A tryptophan sits among the β-strands on one face of a gammaproteobacterial glucokinase, the enzyme that phosphorylates glucose. Its broad indole ring is the landmark of the site addressed here by a 63-residue minibinder. All structures and binding effects below come from a computer model's assessment of the interface, and none has been measured.

The target sequence: MNNDNKRSAGGLGLVGDIGGTNARFALWRGQRLDSIEVLACADYPRPELAVRDYLARIGESVANIDSVCLAGAGPVGAADFRFTNNHWVINRAAFREELGLDHLLLVN

The starting binder: QFLFLLYSPEEKETIYYMIVMAKMLQKLIEKNEGVYDRVESEEEIEEFAEENEEEIEEILKNV

Predicted complex (target, then binder):
């Protein structure tokens, strides 16, 4: 089986709903939400680590994820998104680079 | 679908919202070529949900 074209051209989406205590993640695969998991925000110094641990829990490679959408409350700076109700900050370019993403959507 | 019936009302609301976000992301990707990042308002999510209500409802039936 050769899935290289699918990984490089049409990777998976990851969706996250970030609250003060819990972050909920799921994959978007084939028009379905898949692998819904809840992680405690306090267990991770940065949201990138929470995403990596989520993927590890569900047995998925970060290389297969090309897009992420995260929802959360907080002020939006020129380069940063700062969550009001937890300790996380997302530098958008750094977040995309660390996880190898083509697309990042933040919903405020 | 069977597992969706076991979810609490709070969990069902979260699943609904995540589906809306996923569809919005998918449609933005389909319209754009190349790398981007973007910040959207809650109002735009709500508008998207209204404009795509039937499609989202169909996806919910298959959770």
């Amino acid at each position: 089986m050769n899935n290289d074209n699918k990984r490089s051209a049409g990777g998976l989406g990851l969706v996250g709903d970030i609250g003060g205590t819990n972050a909920r993640f799921a994959l978007w695969r084939g028009q379905r939400l898949d692998s819904i998991e809840v992680l405690a925000c306090a267990d991770y110094p940065r949201p990138e680590l929470a995403v990596r641990d989520y993927l590890a829990r569900i047995g998925e490679s970060v290389a297969n994820i090309d897009s992420v959408c995260l929802a959360g409350a907080g002020p939006v700076g020129a380069a940063d998104f700062r969550f009001t109700n937890n300790h996380w900050v997302i530098n958008r370019a750094a977040f995309r680079e660390e996880l190898g993403l083509d697309h990042l959507l933040l919903v405020n | 679908q069977f597992l969706f019936l076991l979810y609490s009302p709070e969990e069902k609301e979260t699943i609904y919202y995540m589906i809306v976000m996923a569809k919005m992301l998918q449609k933005l990707i389909e319209k754009n070529e190349g790398v981007y990042d973007r910040v959207e308002s809650e109002e735009e999510i709500e508008e998207f949900a209204e404009e795509n209500e039937e499609e989202i409802e169909e996806i919910l039936k298959n959770v």

The binder lays its second helix across the target's strands, beside that tryptophan, W28. A short binder strand pairs with the target's stretch from L104 to N108, and a third helix follows. Each candidate makes one or two replacements in the parent sequence, meaning the best design so far.

What happens with S41D and I59V together? Predicted binding stays about the same, and neither is kept. Binder position 41 only grazes the target's V107 and N108 as either serine or aspartate. In the third helix, valine still reaches the target's W28 despite being a carbon smaller than isoleucine.

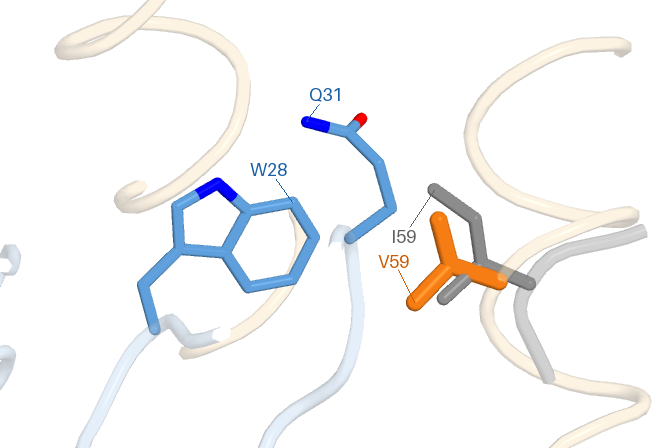
I59V beside the target's W28 and Q31, with the old side chain gray, the new one orange and target residues blue. The close-ups each come from a single predicted structure, whose polar contacts are dashed; the description keeps to bonds found in a majority of the models.

How does the second helix take L25A with Q26L? The pair is predicted to weaken binding and is dropped. The binder's L25 spans the target's S67, V68, C69 and L105, whereas alanine reaches only C69. Leucine at 26 rests against the target's W28 but cannot make glutamine's hydrogen bonds to W28 and Q31. Either loss could contribute.

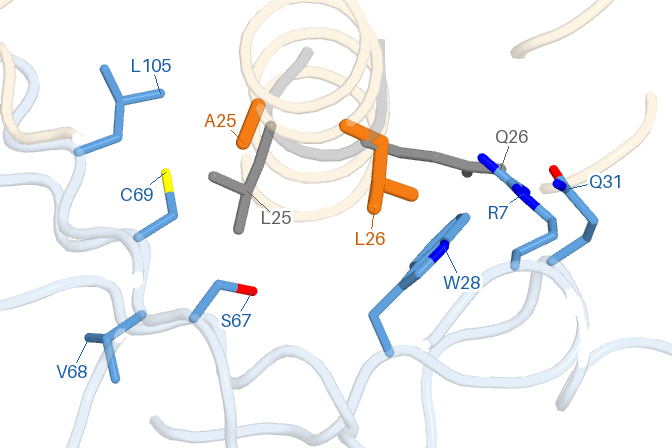
L25A and Q26L among the target's W28, Q31, S67, V68, C69 and L105.

And Q26Y alone? Predicted binding hardly moves, so glutamine stays. Tyrosine gives up the same hydrogen bonds, but lies against the target's W28 and G13 and bonds to the G13 backbone. Glutamine's bonds appear replaceable, which tentatively points to L25A as the previous candidate's problem.

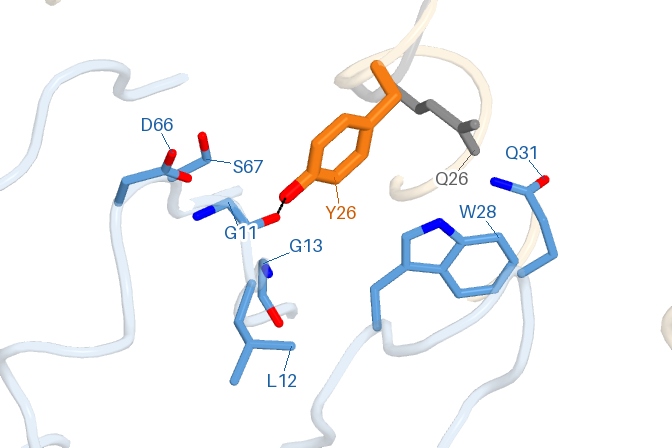
Q26Y near the target's G13, W28 and Q31.

What comes of combining A22E and V39R? This candidate is predicted to weaken binding sharply and is discarded. The binder's V39 nestles against the target's V76, R92 and L106. Arginine instead reaches F81 and the A78 backbone, and puts a positive charge close to R92. Glutamate at 22 still touches the target's W28, but the binder's Q26 loses its hydrogen bonds. Charge repulsion and crowding are both plausible, and the pair cannot separate them.

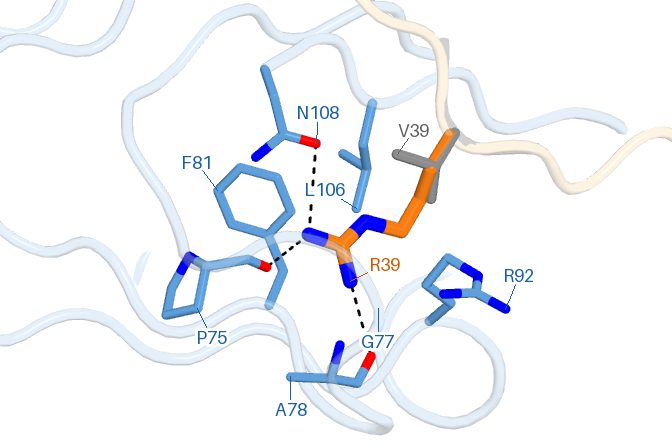
V39R with the target's A78, F81, R92 and L106.

What does D37L do in the binder's strand? It is predicted to weaken binding, so aspartate remains. D37 forms salt bridges with the target's R92 and R96. Leucine still touches R92 and makes a backbone hydrogen bond with the target's L104, but has no charge to offer the arginines. The lost salt bridges are the likely cost, perhaps along with nearby backbone bonds lost to the target's D102 and H103.

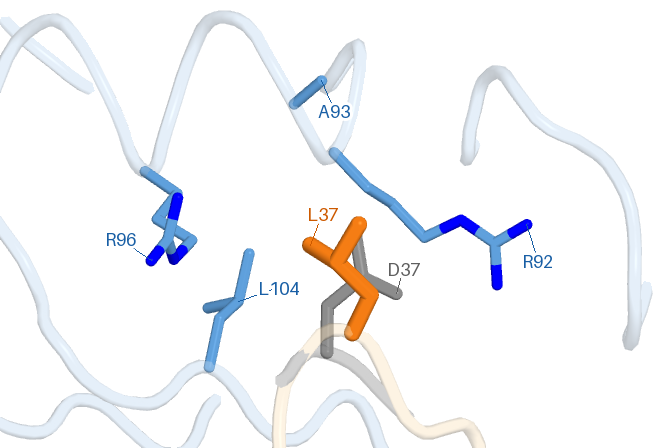
D37L facing the target's R92, R96 and L104.

How does M21S fare? The model predicts that it weakens binding greatly, and it is set aside. The binder's M21 extends from the second helix to the target's V15, C69, L70 and A71. With serine, the binder cannot be placed reliably, so there are no new contacts to read. Presumably so short a side chain leaves that space unfilled.

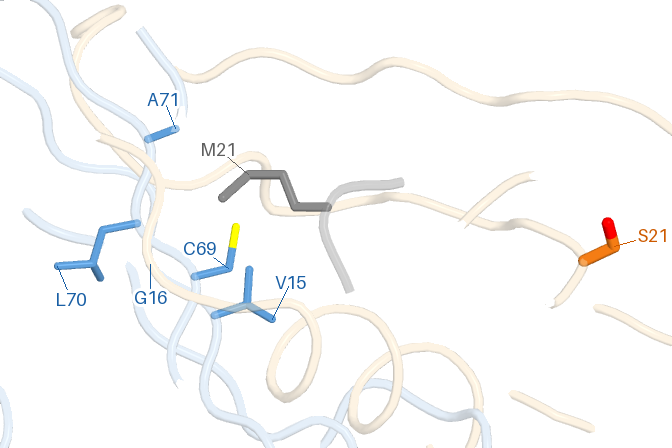
M21S overlaid on the parent's pose, with the target's V15, C69, L70 and A71.

What about M21E, paired with I59M? Binding is predicted to weaken, and the parent sequence stands. Glutamate retains the target's V15 and C69 but loses L70 and A71, while methionine at 59 meets the target's W28 as isoleucine does. The likelier cause is at binder position 21, where a shorter reach and a negative charge may suit the largely nonpolar surface poorly.

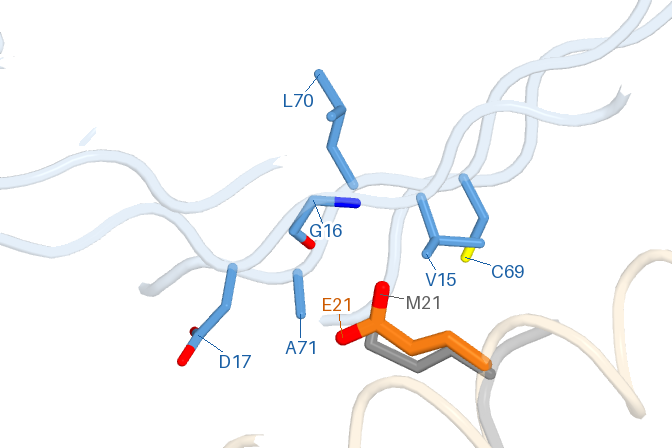
M21E against the target's V15, C69, L70 and A71.

Does I15L make a difference? Predicted binding is essentially unchanged, and the replacement is not adopted. Leucine keeps isoleucine's contact with the target's I36 and adds L33, but the binder's M18 loses the target's L33 and A26. Packing seems to be redistributed rather than increased.

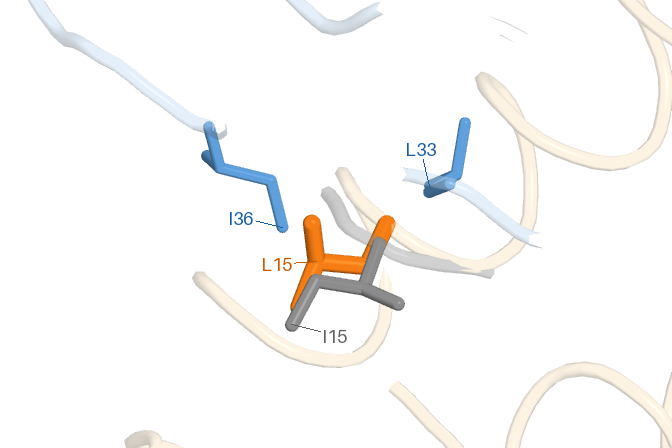
I15L next to the target's L33 and I36.

What is the effect of E40V? It is predicted to strengthen binding, and this candidate becomes the parent sequence. Both residues make backbone hydrogen bonds with the target's L106 and N108. Glutamate's side chain touches the target's L105, while valine's touches both L105 and V107. Valine is nonpolar and β-branched, so it probably suits both these hydrophobic neighbors and the binder's strand conformation.

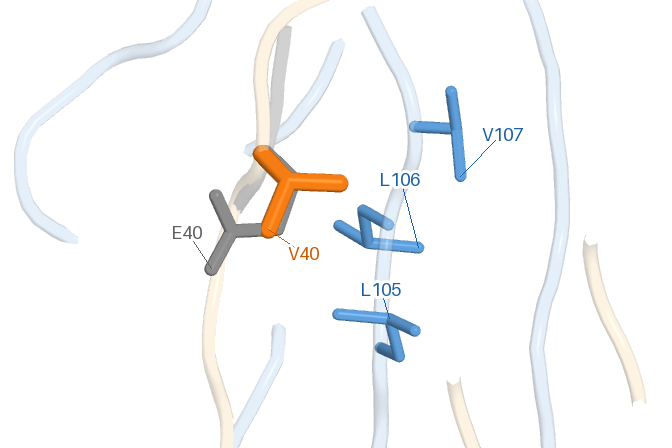
E40V alongside the target's L105, L106 and V107.

Where do T14S and Y36V lead? Together they are predicted to strengthen binding, and both join V40 in the parent sequence. In the second helix, serine keeps threonine's contact with the target's R24 and adds hydrogen bonds to D17 and R24. In the strand, valine preserves tyrosine's backbone pairing with the target's L104, and also rests against H103 and makes a backbone hydrogen bond to it. Helix packing shifts too, with the binder's Y17 and M21 now reaching the target's V107. Neither replacement is tried alone, so the credit belongs to the pair.

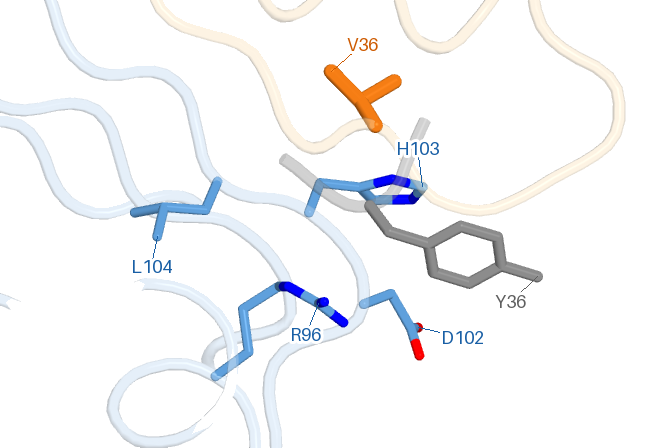
Y36V near the target's D102, H103 and L104.

How do two lysines, E10K and N62K, affect things? They leave predicted binding about level and are not retained. Binder position 10 has no lasting contact with the target either way. Lysine at 62 still touches the target's R32 but loses the backbone hydrogen bond, which seems to matter little.

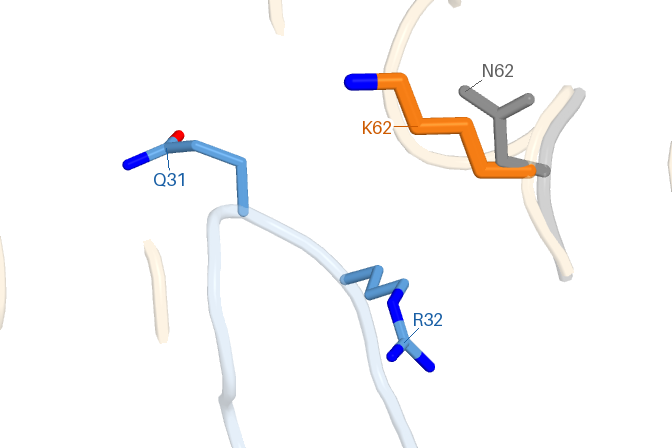
N62K beside the target's Q31 and R32.

And if N62K comes with A22G? Again the prediction is much the same, and the parent sequence holds. Glycine trades alanine's packing against the target's W28 for a backbone hydrogen bond to it, while K62 has no stable partner. The binder's M21 gains the target's V15 and L70 as its M18 loses F25 and A26, changes that may offset each other.

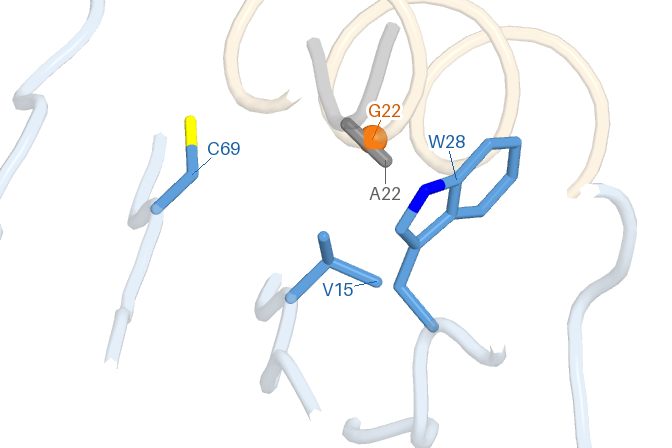
A22G with the target's V15, W28 and C69.

What follows from I45V in the third helix? No clear change in binding is predicted, so isoleucine stays. Both side chains lie against the target's V107, and isoleucine's extra carbon apparently adds little.

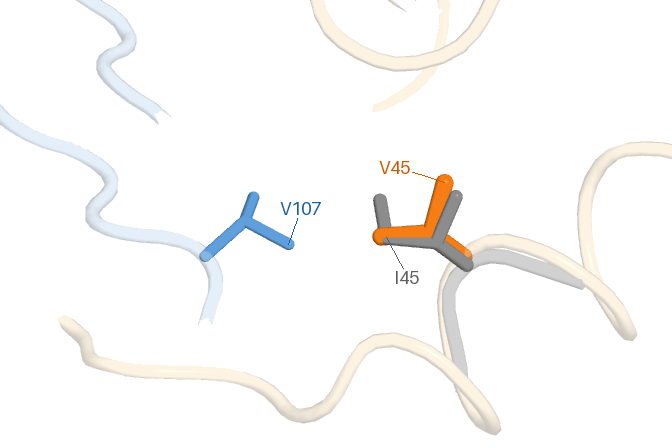
I45V opposite the target's V107.

How does I15L behave in this parent sequence, alongside E42D? Predicted binding holds steady, and neither is carried forward. Leucine again touches the target's L33 as well as I36. Binder position 42 bonds to the target's N108 backbone to backbone, which aspartate does just as glutamate does.

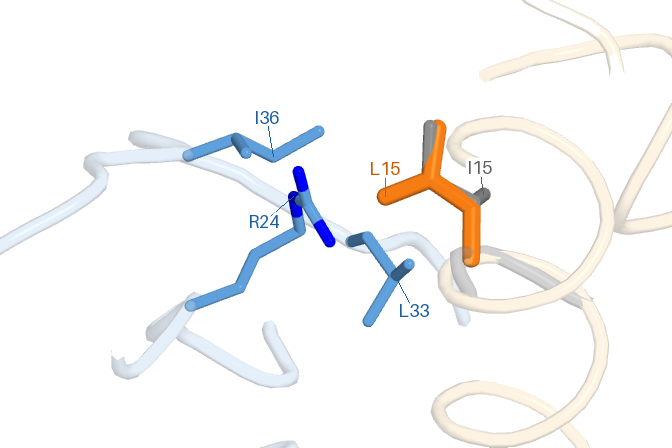
I15L with the target's R24, L33 and I36.

What do E11Q and M18T bring? The combination is predicted to weaken binding and is left behind. Binder position 11 only brushes the target's R24 before and after. M18, however, spreads over the target's V15, D17, R24, F25, A26 and L33, and threonine keeps just V15 and L33. That shrunken footprint is the probable cause, and threonine is also a poorer helix former.

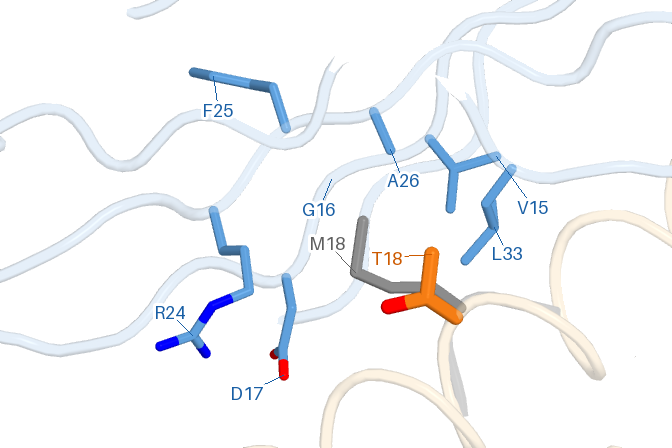
M18T among the target's V15, D17, R24, F25, A26 and L33.

What does A22G do by itself? It has little predicted effect, and alanine is retained. Glycine only skims the target's V15 and W28, while the binder's I19 picks up W28 and other helix contacts reshuffle. Alanine's methyl group looks dispensable.

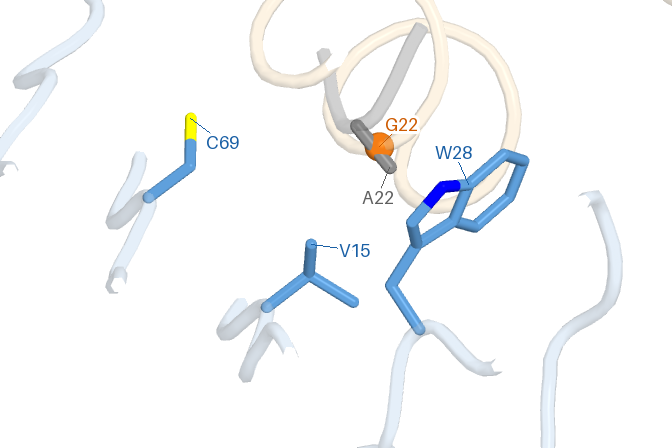
A22G near the target's V15, W28 and C69.

How does the site respond to I19W with A22L? Binding is predicted to weaken substantially, and both are discarded. Isoleucine at 19 touches the target's L33, and tryptophan extends this to W28, Q31 and R32. Leucine at 22 adds the target's V15 to alanine's contact with W28. Meanwhile, the binder's K23 loses its hydrogen bond to the target's Q31, and its Y17 loses the target's V107. The contacts alone do not explain so large a drop, though the added bulk may keep the helix from seating well.

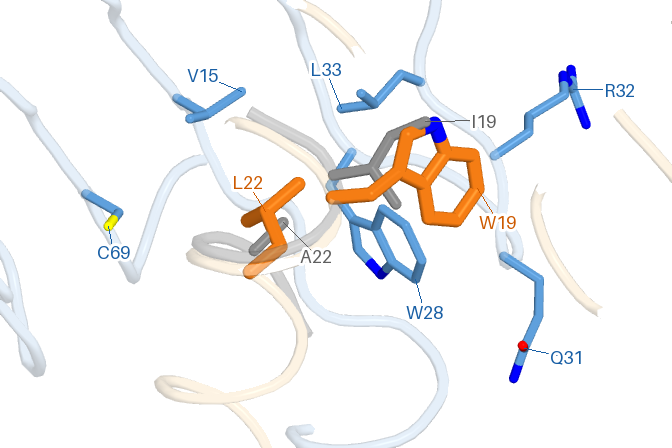
I19W and A22L around the target's V15, W28, Q31, R32 and L33.

What about reversing a charge with E42K? Predicted binding barely shifts, and glutamate stays. The backbone bond to the target's N108 survives. As with aspartate, the side chain seems incidental to a contact made through the main chain.

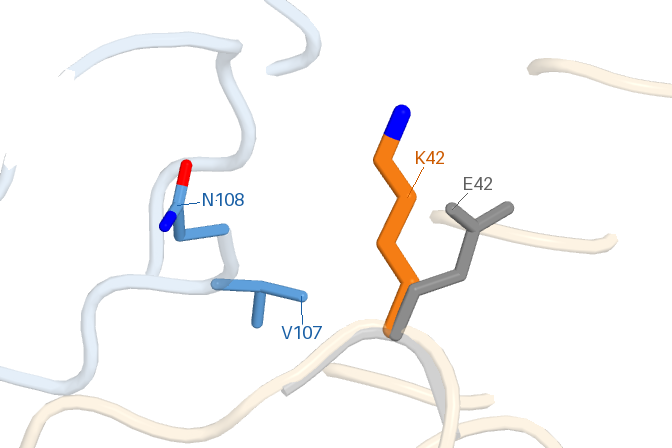
E42K by the target's V107 and N108.

How do M21K and R38K work out? Predicted binding is comparable to the parent's, and they are not taken up. Lysine at 21 keeps methionine's contacts with the target's C69, A71 and V107, adds V15 and L70, and hydrogen bonds to the G16 backbone. Its long hydrocarbon stem may stand in for methionine in a way that serine and glutamate cannot. Lysine at 38 preserves arginine's backbone pairing with the target's L104 and L106 and also touches L105. The binder's Y17, though, loses the target's A71 and V107.

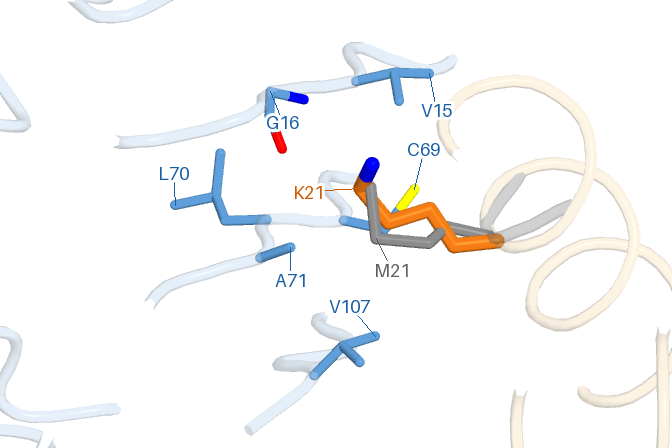
M21K with the target's V15, G16, C69, L70, A71 and V107.

The best design overall carries T14S, Y36V and E40V. Its interface is modelled with confidence, and it is predicted to bind far more strongly than the starting binder.

The final sequence: QFLFLLYSPEEKESIYYMIVMAKMLQKLIEKNEGVVDRVVSEEEIEEFAEENEEEIEEILKNV

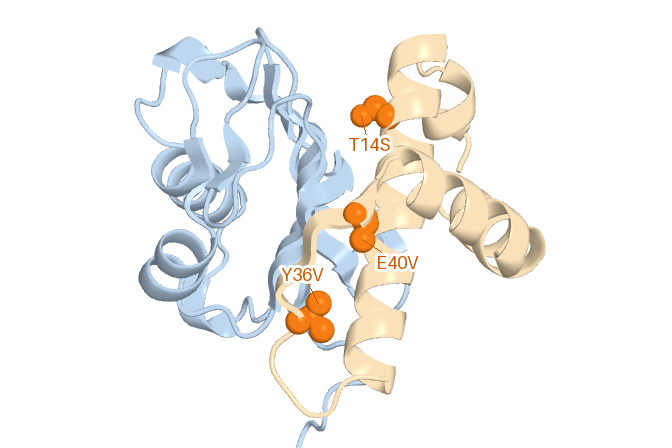
The final complex, with the target pale blue, the binder pale orange and the side chains that differ from the start as orange spheres.

So what does this target want? The predictions favor a binder strand paired with its L104 to N108 stretch. Along that strand, they favor valine at 40 against the target's L105 and V107, and aspartate at 37 facing the target's R92 and R96. Valine at 39 looks worth keeping. Valine at 36 is favored in combination with serine at 14, which hydrogen bonds to the target's D17 and R24.

On the second helix, the predictions favor long, flexible side chains: methionine at 18, and methionine or possibly lysine at 21. Leucine at 25 probably helps cover the target's C69 and L105, and position 22 appears best kept small, as alanine or glycine, beside the target's W28. Binder positions 15, 42, 45 and 62 tolerate the replacements tried.

The clearest things to avoid are serine at binder position 21 and the loss of the acid at 37. Evidence from paired replacements also argues against shortening 18 or 25, glutamate at 21, arginine at 39, and extra bulk at 19 and 22.